# Editing a nanobody against a spikemoss repeat protein

A tyrosine sits on one of the target's helices, offering a binder both an aromatic ring to lean on and a hydroxyl to hydrogen bond with. Nearby lies a patch of leucines and phenylalanines, bordered by charged side chains. The target is the pentacotripeptide-repeat region of a PRORP domain-containing protein from Selaginella moellendorffii, and the binder is a nanobody (VHH).

Target sequence: MPVPSLISWTTMLSAYATGGRAREALQLFSSMILHGLECKEVSFVTVLNACSHMGWVETGREYFLSMVSDHGIHPVPDHYTCLVDAFGRAGQLNRARDLLLSVPFMPDCAAWGALLGASIVYDDVQVGELAAEQLVELEPDQATTYVKLANVYAAGARLT

Starting nanobody: QVQLVESGGGLVQAGGSLRLSCAASRRIGEFYTMAWFRQAPGKEREFVAKIITALEITTYGDSVKGRFTISRDNAEYLVYLQMDSLKPEDTAVYYCAASTRQTFGISESDFQYWGQGTQVTVSS

A model of the two together, with the target as the first chain:
């Protein structure tokens, strides 16, 4: 008879997700469900974070829906931040903007920072300006925000 | 002031199609959820479809699933209800609704803003 592994499912899930092994993280998550382990909001943050690193927007949306509909878990700001990052990495900046503007809580610097970072990659001046304005309101002394906004303008000019 | 205005209703033969529009006075993305409800004569208002706007996650009432599609406009001010394979039982006043709260329910009380309604009549 094989000896059971004592590996923590949550620790391994996090290790795969942060190690860029999103596919393995999702397979492990499915195994956790099959073994009857109770999924918690943290498990879904980890799964959504894995999706966000890969820009897997549709997969992330499906897990978000499953979290609410199948598991009865109320979304928290971290779940939304993961989806903002996923939209941003996939170049869907208007969807990321709309998500941040529609949530019933005040988005933090991490959320607006993800949007600003994506706007630099995709040369979206309008979205970048919005994100930078929000970051300045939250942390007016952060010089890096102004540098990132300047990079948005510089990238836009070079590509035209 | 939030205003929602429905349009696109009318008379259609059974088996036909209609597309309803809901025009909002703000960008659709400023609402967390938008929905369609309907009320047939002598009946209570019934959930038809909803969309979580930014995520485009859709939910349908059992009686319309597979026949109706809710979507949002790329121009950012319109939500649509595409109604295919219409039946006489679909005859009702259709209402557009919106919520700024994080809601996953399908009850009327989950929505704060309502349109005036548009009539859809399906003849046999």
């Amino acid at each position: 008879m094989p000896v059971p592994s004592l590996i923590s499912w949550t620790t391994m899930l996090s290790a795969y997700a942060t190690g860029g092994r999103a596919r393995e993280a999702l397979q492990l998550f499915s195994s956790m469900i099959l073994h009857g382990l109770e999924c918690k909001e943290v498990s879904f943050v980890t799964v959504l974070n894995a999706c966000s690193h890969m820009g897997w927007v549709e997969t992330g949306r499906e897990y978000f829906l499953s979290m609410v509909s199948d598991h009865g878990i109320h979304p928290v700001p971290d779940h939304y931040t993961c989806l903002v990052d996923a939209f941003g990495r996939a170049g869907q900046l208007n969807r990321a903007r709309d998500l941040l503007l529609s949530v019933p809580f005040m988005p933090d610097c991490a959320a607006w920072g993800a949007l600003l970072g994506a706007s630099i990659v995709y040369d979206d001046v309008q979205v970048g300006e919005l994100a930078a304005e929000q970051l300045v309101e939250l942390e007016p002394d952060q010089a890096t925000t102004y540098v990132k906004l300047a990079n948005v303008y510089a990238a836009g000019a070079r590509l035209t | 002031q939030v205003q929602l205005v429905e349009s696109g209703g009318g008379l259609v033969q059974a088996g036909g199609s209609l597309r309803l529009s809901c025009a909002a006075s703000r960008r659709i993305g400023e609402f967390y959820t938008m929905a369609w409800f309907r009320q047939a004569p002598g009946k209570e208002r019934e959930f038809v479809a909803k969309i979580i706007t930014a995520l485009e996650i859709t939910t349908y009432g059992d009686s319309v699933k597979g026949r109706f599609t809710i979507s949002r406009d790329n121009a950012e001010y319109l939500v649509y209800l595409q109604m295919d394979s219409l039946k006489p039982e679909d005859t009702a006043v259709y209402y557009c609704a919106a919520s700024t709260r994080q809601t996953f329910g399908i009850s009327e009380s989950d929505f704060q803003y309502w349109g005036q309604g548009t009539q859809v009549t399906v003849s046999s």

All structures and binding effects here are computed predictions, with no experiments behind them. Residues are numbered sequentially along each chain, without an antibody numbering scheme. A script picks the edits, always in the nanobody, and each mutant is built on the best design so far and compared with it.

## Q102P

Q102, in the nanobody's CDR3 loop, hydrogen bonds to the target's H74 and to that tyrosine, Y80, while also resting against P75 and P104. Proline here is expected to hurt badly.

The mutant has no reliable modelled placement on the target. Proline lacks glutamine's hydrogen-bonding groups and restricts the backbone, and either could be responsible. The starting design stays.

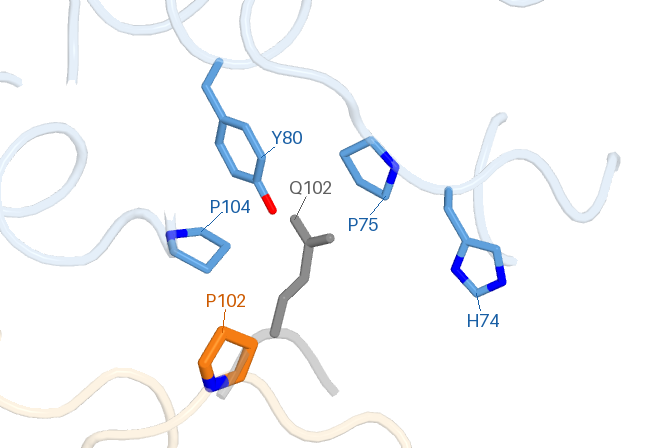
Q102P beside target H74, P75, Y80 and P104, with the old side chain in gray, the new one in orange and target residues in blue. The close-ups each come from a single predicted structure, whose polar contacts are dashed; only those that persist from model to model count as bonds in the text.

## E30S and Q102E

E30 in CDR1, which only grazes the target's S102, becomes serine. The nanobody's Q102, partner to target H74 and Y80, becomes glutamate. Together the edits are expected to hurt, and neither is kept.

No convincing complex emerges, so there are no new contacts to inspect. One edit removes a negative charge and the other adds one elsewhere, and this mutant cannot separate their effects.

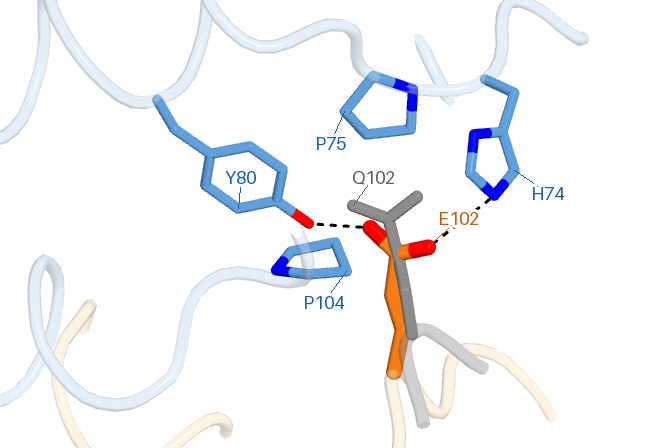
Q102E with target residues H74, P75, Y80 and P104.

## G29E and L55P

G29 in CDR1 brushes the target's D98 and S102. L55 in CDR2 nestles among target F64, L83, F87 and L99, while backbone hydrogen bonds link it to R61 and R95. Changing the glycine to glutamate and the leucine to proline is expected to hurt severely, so the pair is dropped.

The binding geometry becomes uncertain. Proline could plausibly disrupt both the hydrophobic packing and the backbone bonds, though the added glutamate may contribute too.

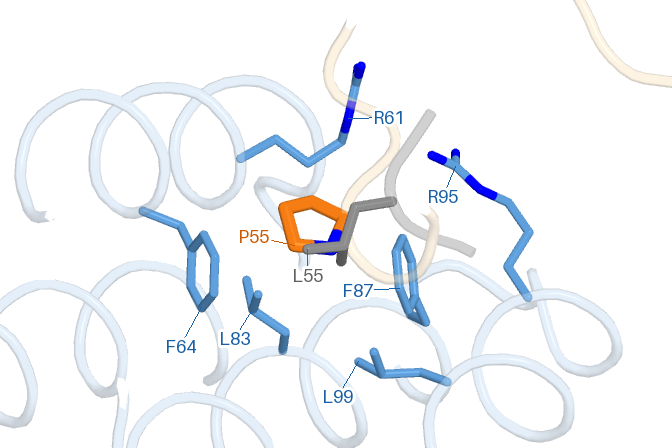
L55P laid onto the earlier design's pose, among target R61, F64, L83, F87, R95 and L99.

## T33S and Q102E

T33 in CDR1 has no consistent contact with the target. It becomes serine, while Q102, facing target H74, P75, Y80 and P104, again becomes glutamate. This combination is expected to help, and it becomes the best design so far.

S33 still makes no lasting contact. E102 keeps the hydrogen bonds to H74 and Y80 and lies against P104. A carboxylate may accept those bonds more strongly than an amide does, but this mutant alone cannot assign credit. The earlier setback with Q102E suggests that the accompanying edit matters.

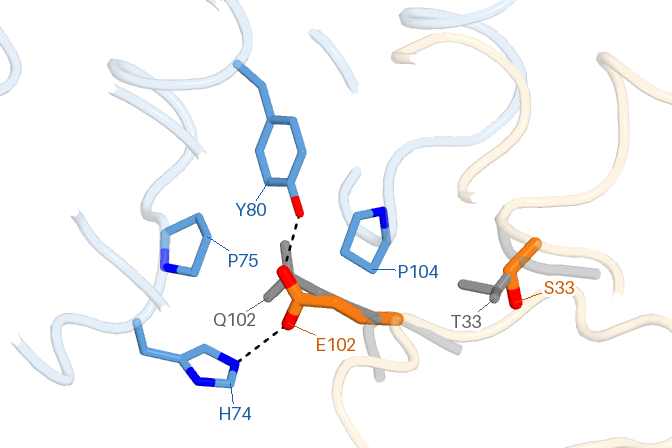
Q102E and T33S, shown with target H74, P75, Y80 and P104.

## F31L and F104L

Two nanobody phenylalanines become leucines: F31, which skims target S102, and F104, which sits against target V68, H74 and P75. Predicted binding is essentially unchanged, and both phenylalanines stay.

Each leucine reproduces its predecessor's contacts. At least in this pairing, position 104 seems able to do its job with a hydrophobic side chain that has no ring.

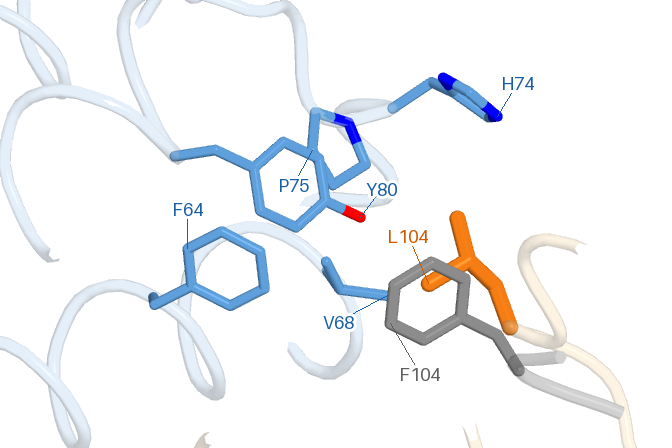
F104L near target F64, V68, H74, P75 and Y80.

## I57W

I57 in CDR2 leans on the target's L65. The much larger tryptophan is expected neither to help nor to hurt, so the edit is not carried forward.

W57 reaches along the target helix to cover L65, V68 and S69, while the nanobody's L55 loses touch with target L83. The gain and loss may offset each other.

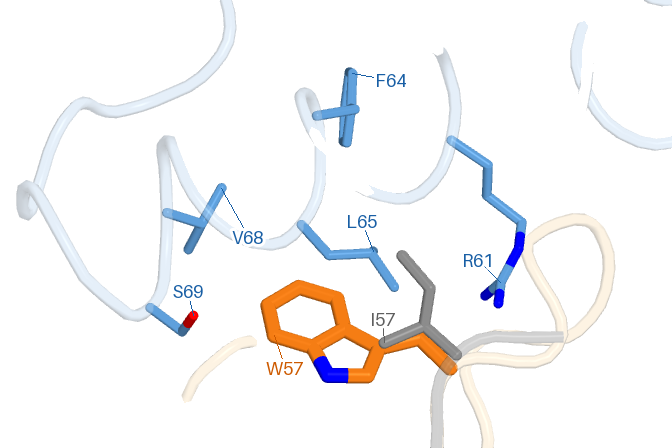
I57W alongside target R61, F64, L65, V68 and S69.

## G29Y and E56W

G29, at the fringe of target D98 and S102, becomes tyrosine. E56 in CDR2, which has a backbone hydrogen bond to target R61, becomes tryptophan. These edits are expected to hurt and are set aside.

Y29 now meets target D98 and L101, and W56 keeps the backbone bond while lying against R95. The added contacts do not explain the decline. Losing glycine's flexibility or glutamate's charge might outweigh them.

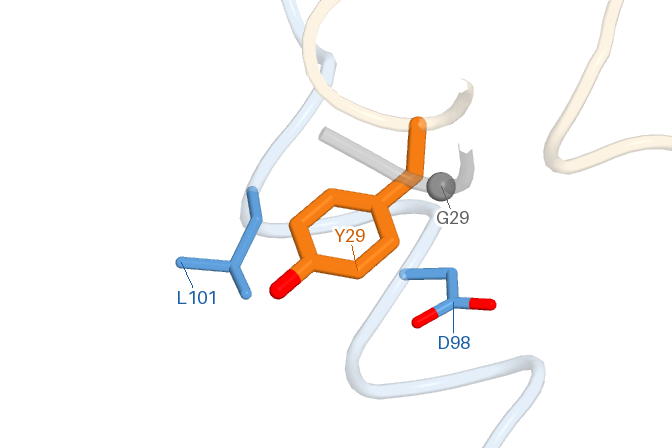
G29Y with the target's D98 and L101.

## Y32W

The nanobody's Y32, in CDR1, both presses against and hydrogen bonds to target Y80. Swapping it for tryptophan is expected to help, and Y32W joins T33S and Q102E in the best design so far.

W32 gives up the hydrogen bond but touches target S102 as well as Y80. The nanobody's L55 also loses its contact with target L83. A broad ring against Y80 may be worth more here than a polar bond that competes with water.

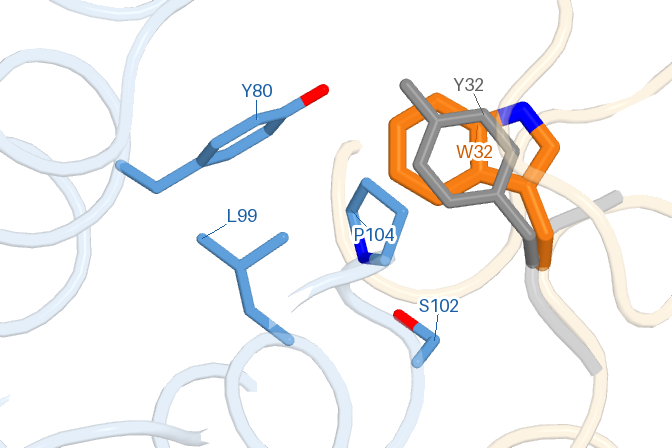
Y32W beside target Y80, L99, S102 and P104.

## F31G and E56H

F31 has only a glancing contact with target S102, and E56 now rests against target R95. With glycine at 31 and histidine at 56, predicted binding suffers greatly, and the mutant is discarded.

It cannot be placed on the target with confidence. Removing the phenylalanine could loosen CDR1, while histidine takes away a negative charge near target arginines. Either or both may be at work.

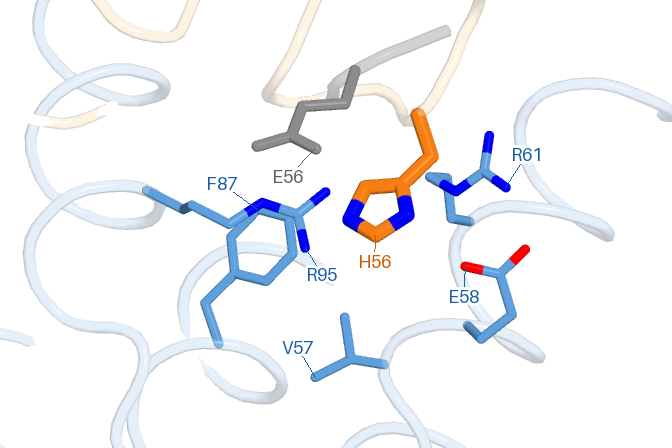
E56H laid onto the earlier design's pose, near target V57, E58, R61, F87 and R95.

## R27F and G29A

R27 in CDR1 forms a salt bridge with target D98, although it also lies near the similarly charged R97. It becomes phenylalanine, and G29, just within reach of target D98 and S102, becomes alanine. The pair is expected to hurt a great deal and is not kept.

F27 finds no stable partner, A29 contacts D98, and the nanobody's A54 loses its backbone hydrogen bond to target R95. The missing salt bridge is one plausible cause, and crowding at position 29 is another.

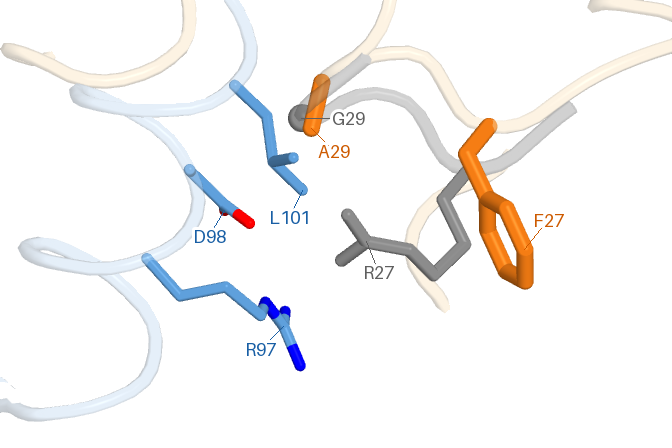
R27F and G29A with target R97, D98 and L101.

## E102Q

E102 hydrogen bonds to target H74 and Y80 and sits against Y80 and P104. Restoring the original glutamine, with S33 and W32 in place, is expected to hurt. Glutamate stays.

The glutamine leaves H74 and Y80, bonding instead to the backbone of target S102 and touching S102, V103 and P104. Elsewhere, nanobody E76 gains a hydrogen bond to target N94. This single edit isolates glutamate's value in the current design, where its charge probably helps hold it at H74 and Y80.

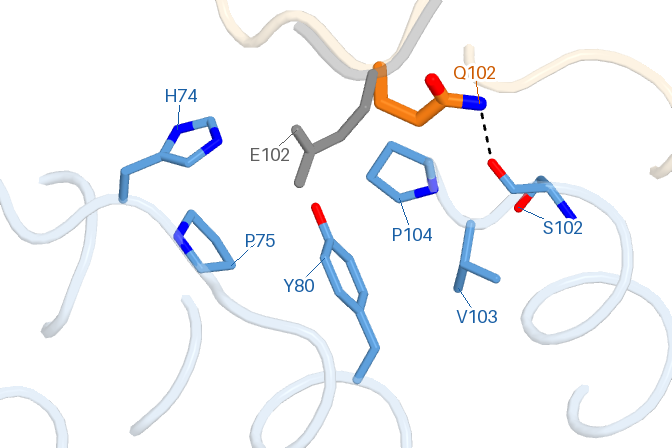
E102Q among target H74, P75, Y80, S102, V103 and P104.

## L55V

L55 currently fits against target F64, F87 and L99, with a backbone hydrogen bond to R95. Valine, one carbon smaller, is expected to hurt sharply, so leucine remains.

V55 has backbone bonds to R61 and R95 and still meets F87 and L99, but it no longer reaches F64. The neighbouring nanobody A54 loses its backbone bond to R95. Leucine's length and shape appear to matter, which also fits the result for the mutant carrying L55P.

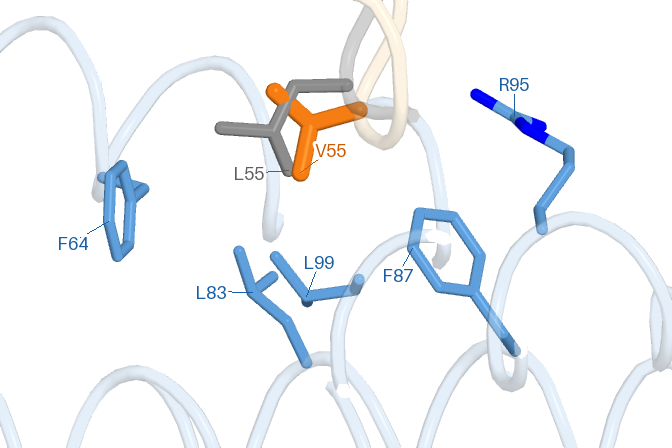
L55V with target F64, L83, F87, R95 and L99.

## F104H

In the best design so far, F104 in CDR3 lies against target F64, V68 and P75. A histidine in its place is expected to hurt badly and is not adopted.

No dependable bound arrangement is found. Histidine keeps a ring but makes it polar, a likely mismatch for these greasy neighbours. Since leucine was tolerated alongside F31L, hydrophobicity seems more important here than aromaticity.

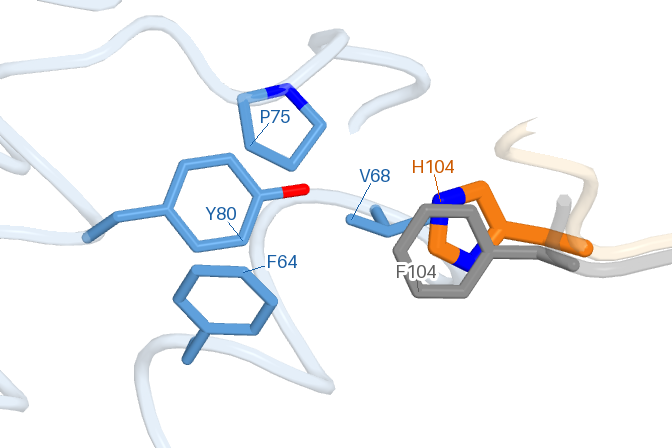
F104H near target F64, V68, P75 and Y80.

## I57W with W32 present

I57 now touches target R61 and L65, and tryptophan is tried again. This time it is expected to help, and the mutant becomes the best design so far.

W57 covers target L65, V68 and S69 as before, while nanobody L55 loses contact with target F87 and nanobody F104 with target F64. The only sequence difference from the earlier attempt is Y32W, so the benefit appears to depend on it. W32 may shift how the nanobody sits, but the contacts do not settle this.

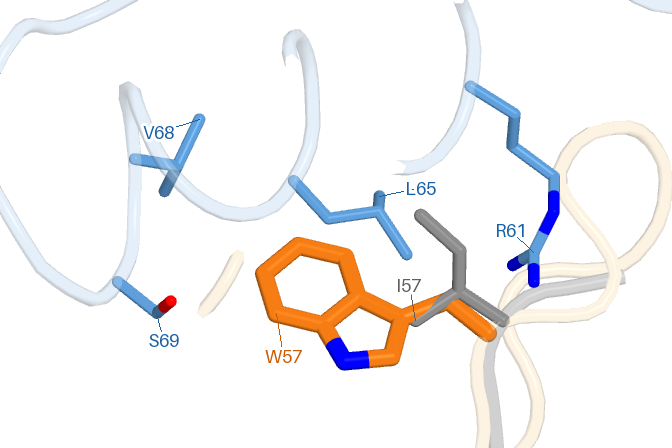
I57W beside target R61, L65, V68 and S69.

## G29E

The nanobody's G29 makes only faint contact with target D98. On its own, the change to glutamate is expected to hurt, and glycine is retained.

E29 presses a negative charge against the negative D98. The nanobody's R27 loses its salt bridge to D98 and moves away from R97, and its A54 loses the backbone bond to target R95. New contacts from W32 to target S102 and from L55 to target L65 apparently do not compensate. Repulsion is a likely factor, but the mutants carrying tyrosine or alanine here also fare poorly, so any side chain may be awkward.

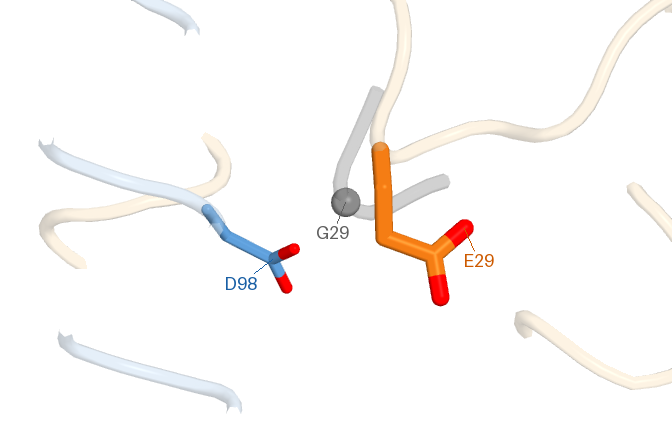
G29E next to the target's D98.

## A54I and E56F

A54 in CDR2 tucks against target D98 and L99 and has a backbone hydrogen bond to R95. E56 now only brushes target R61 and R95. Isoleucine at 54 with phenylalanine at 56 is expected to hurt severely, and neither is kept.

The prediction yields no trustworthy complex. Isoleucine may be too bulky for alanine's space, although the loss of E56 cannot be excluded as the cause.

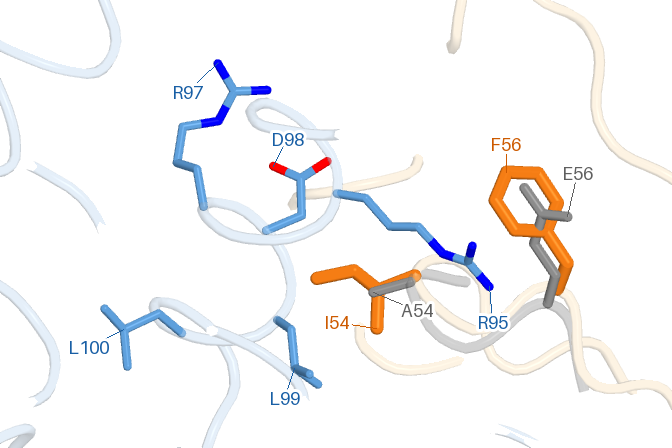
A54I and E56F laid onto the earlier design's pose, with target R95, R97, D98, L99 and L100.

## The resulting design: Y32W, T33S, I57W and Q102E

The best design overall carries these four edits. It is predicted to bind far better than the starting nanobody, with moderate confidence in the modelled interface.

Final sequence: QVQLVESGGGLVQAGGSLRLSCAASRRIGEFWSMAWFRQAPGKEREFVAKIITALEWTTYGDSVKGRFTISRDNAEYLVYLQMDSLKPEDTAVYYCAASTRETFGISESDFQYWGQGTQVTVSS

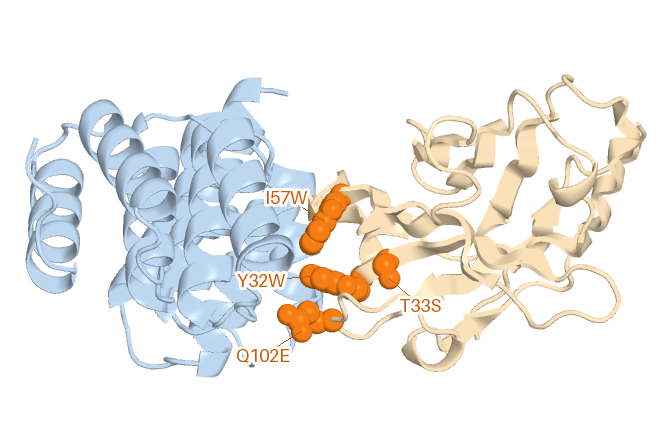
The whole final complex, with the target in pale blue, the nanobody in pale orange and side chains that differ from the start as orange spheres.

## What this target wants

Around target Y80, the predictions favor a broad aromatic ring at nanobody position 32 and a glutamate at 102 that hydrogen bonds to target H74 and Y80. S33 accompanies them, but its own contribution is never isolated.

Across the hydrophobic patch, they favor leucine at nanobody position 55, long enough to reach target F64, and a nonpolar side chain at 104 against target V68 and P75. Once W32 is present, tryptophan is preferred at 57, spanning target L65, V68 and S69. At the charged edge, they support keeping nanobody G29 and A54 small and R27 paired with target D98, though the evidence for A54 and R27 comes from paired edits.

The predictions argue against proline at nanobody position 102, a shorter side chain at 55, a polar ring at 104 and a negative charge at 29. Replacing E56 also deserves caution: every mutant that does so is expected to bind less well, although each carries a second edit.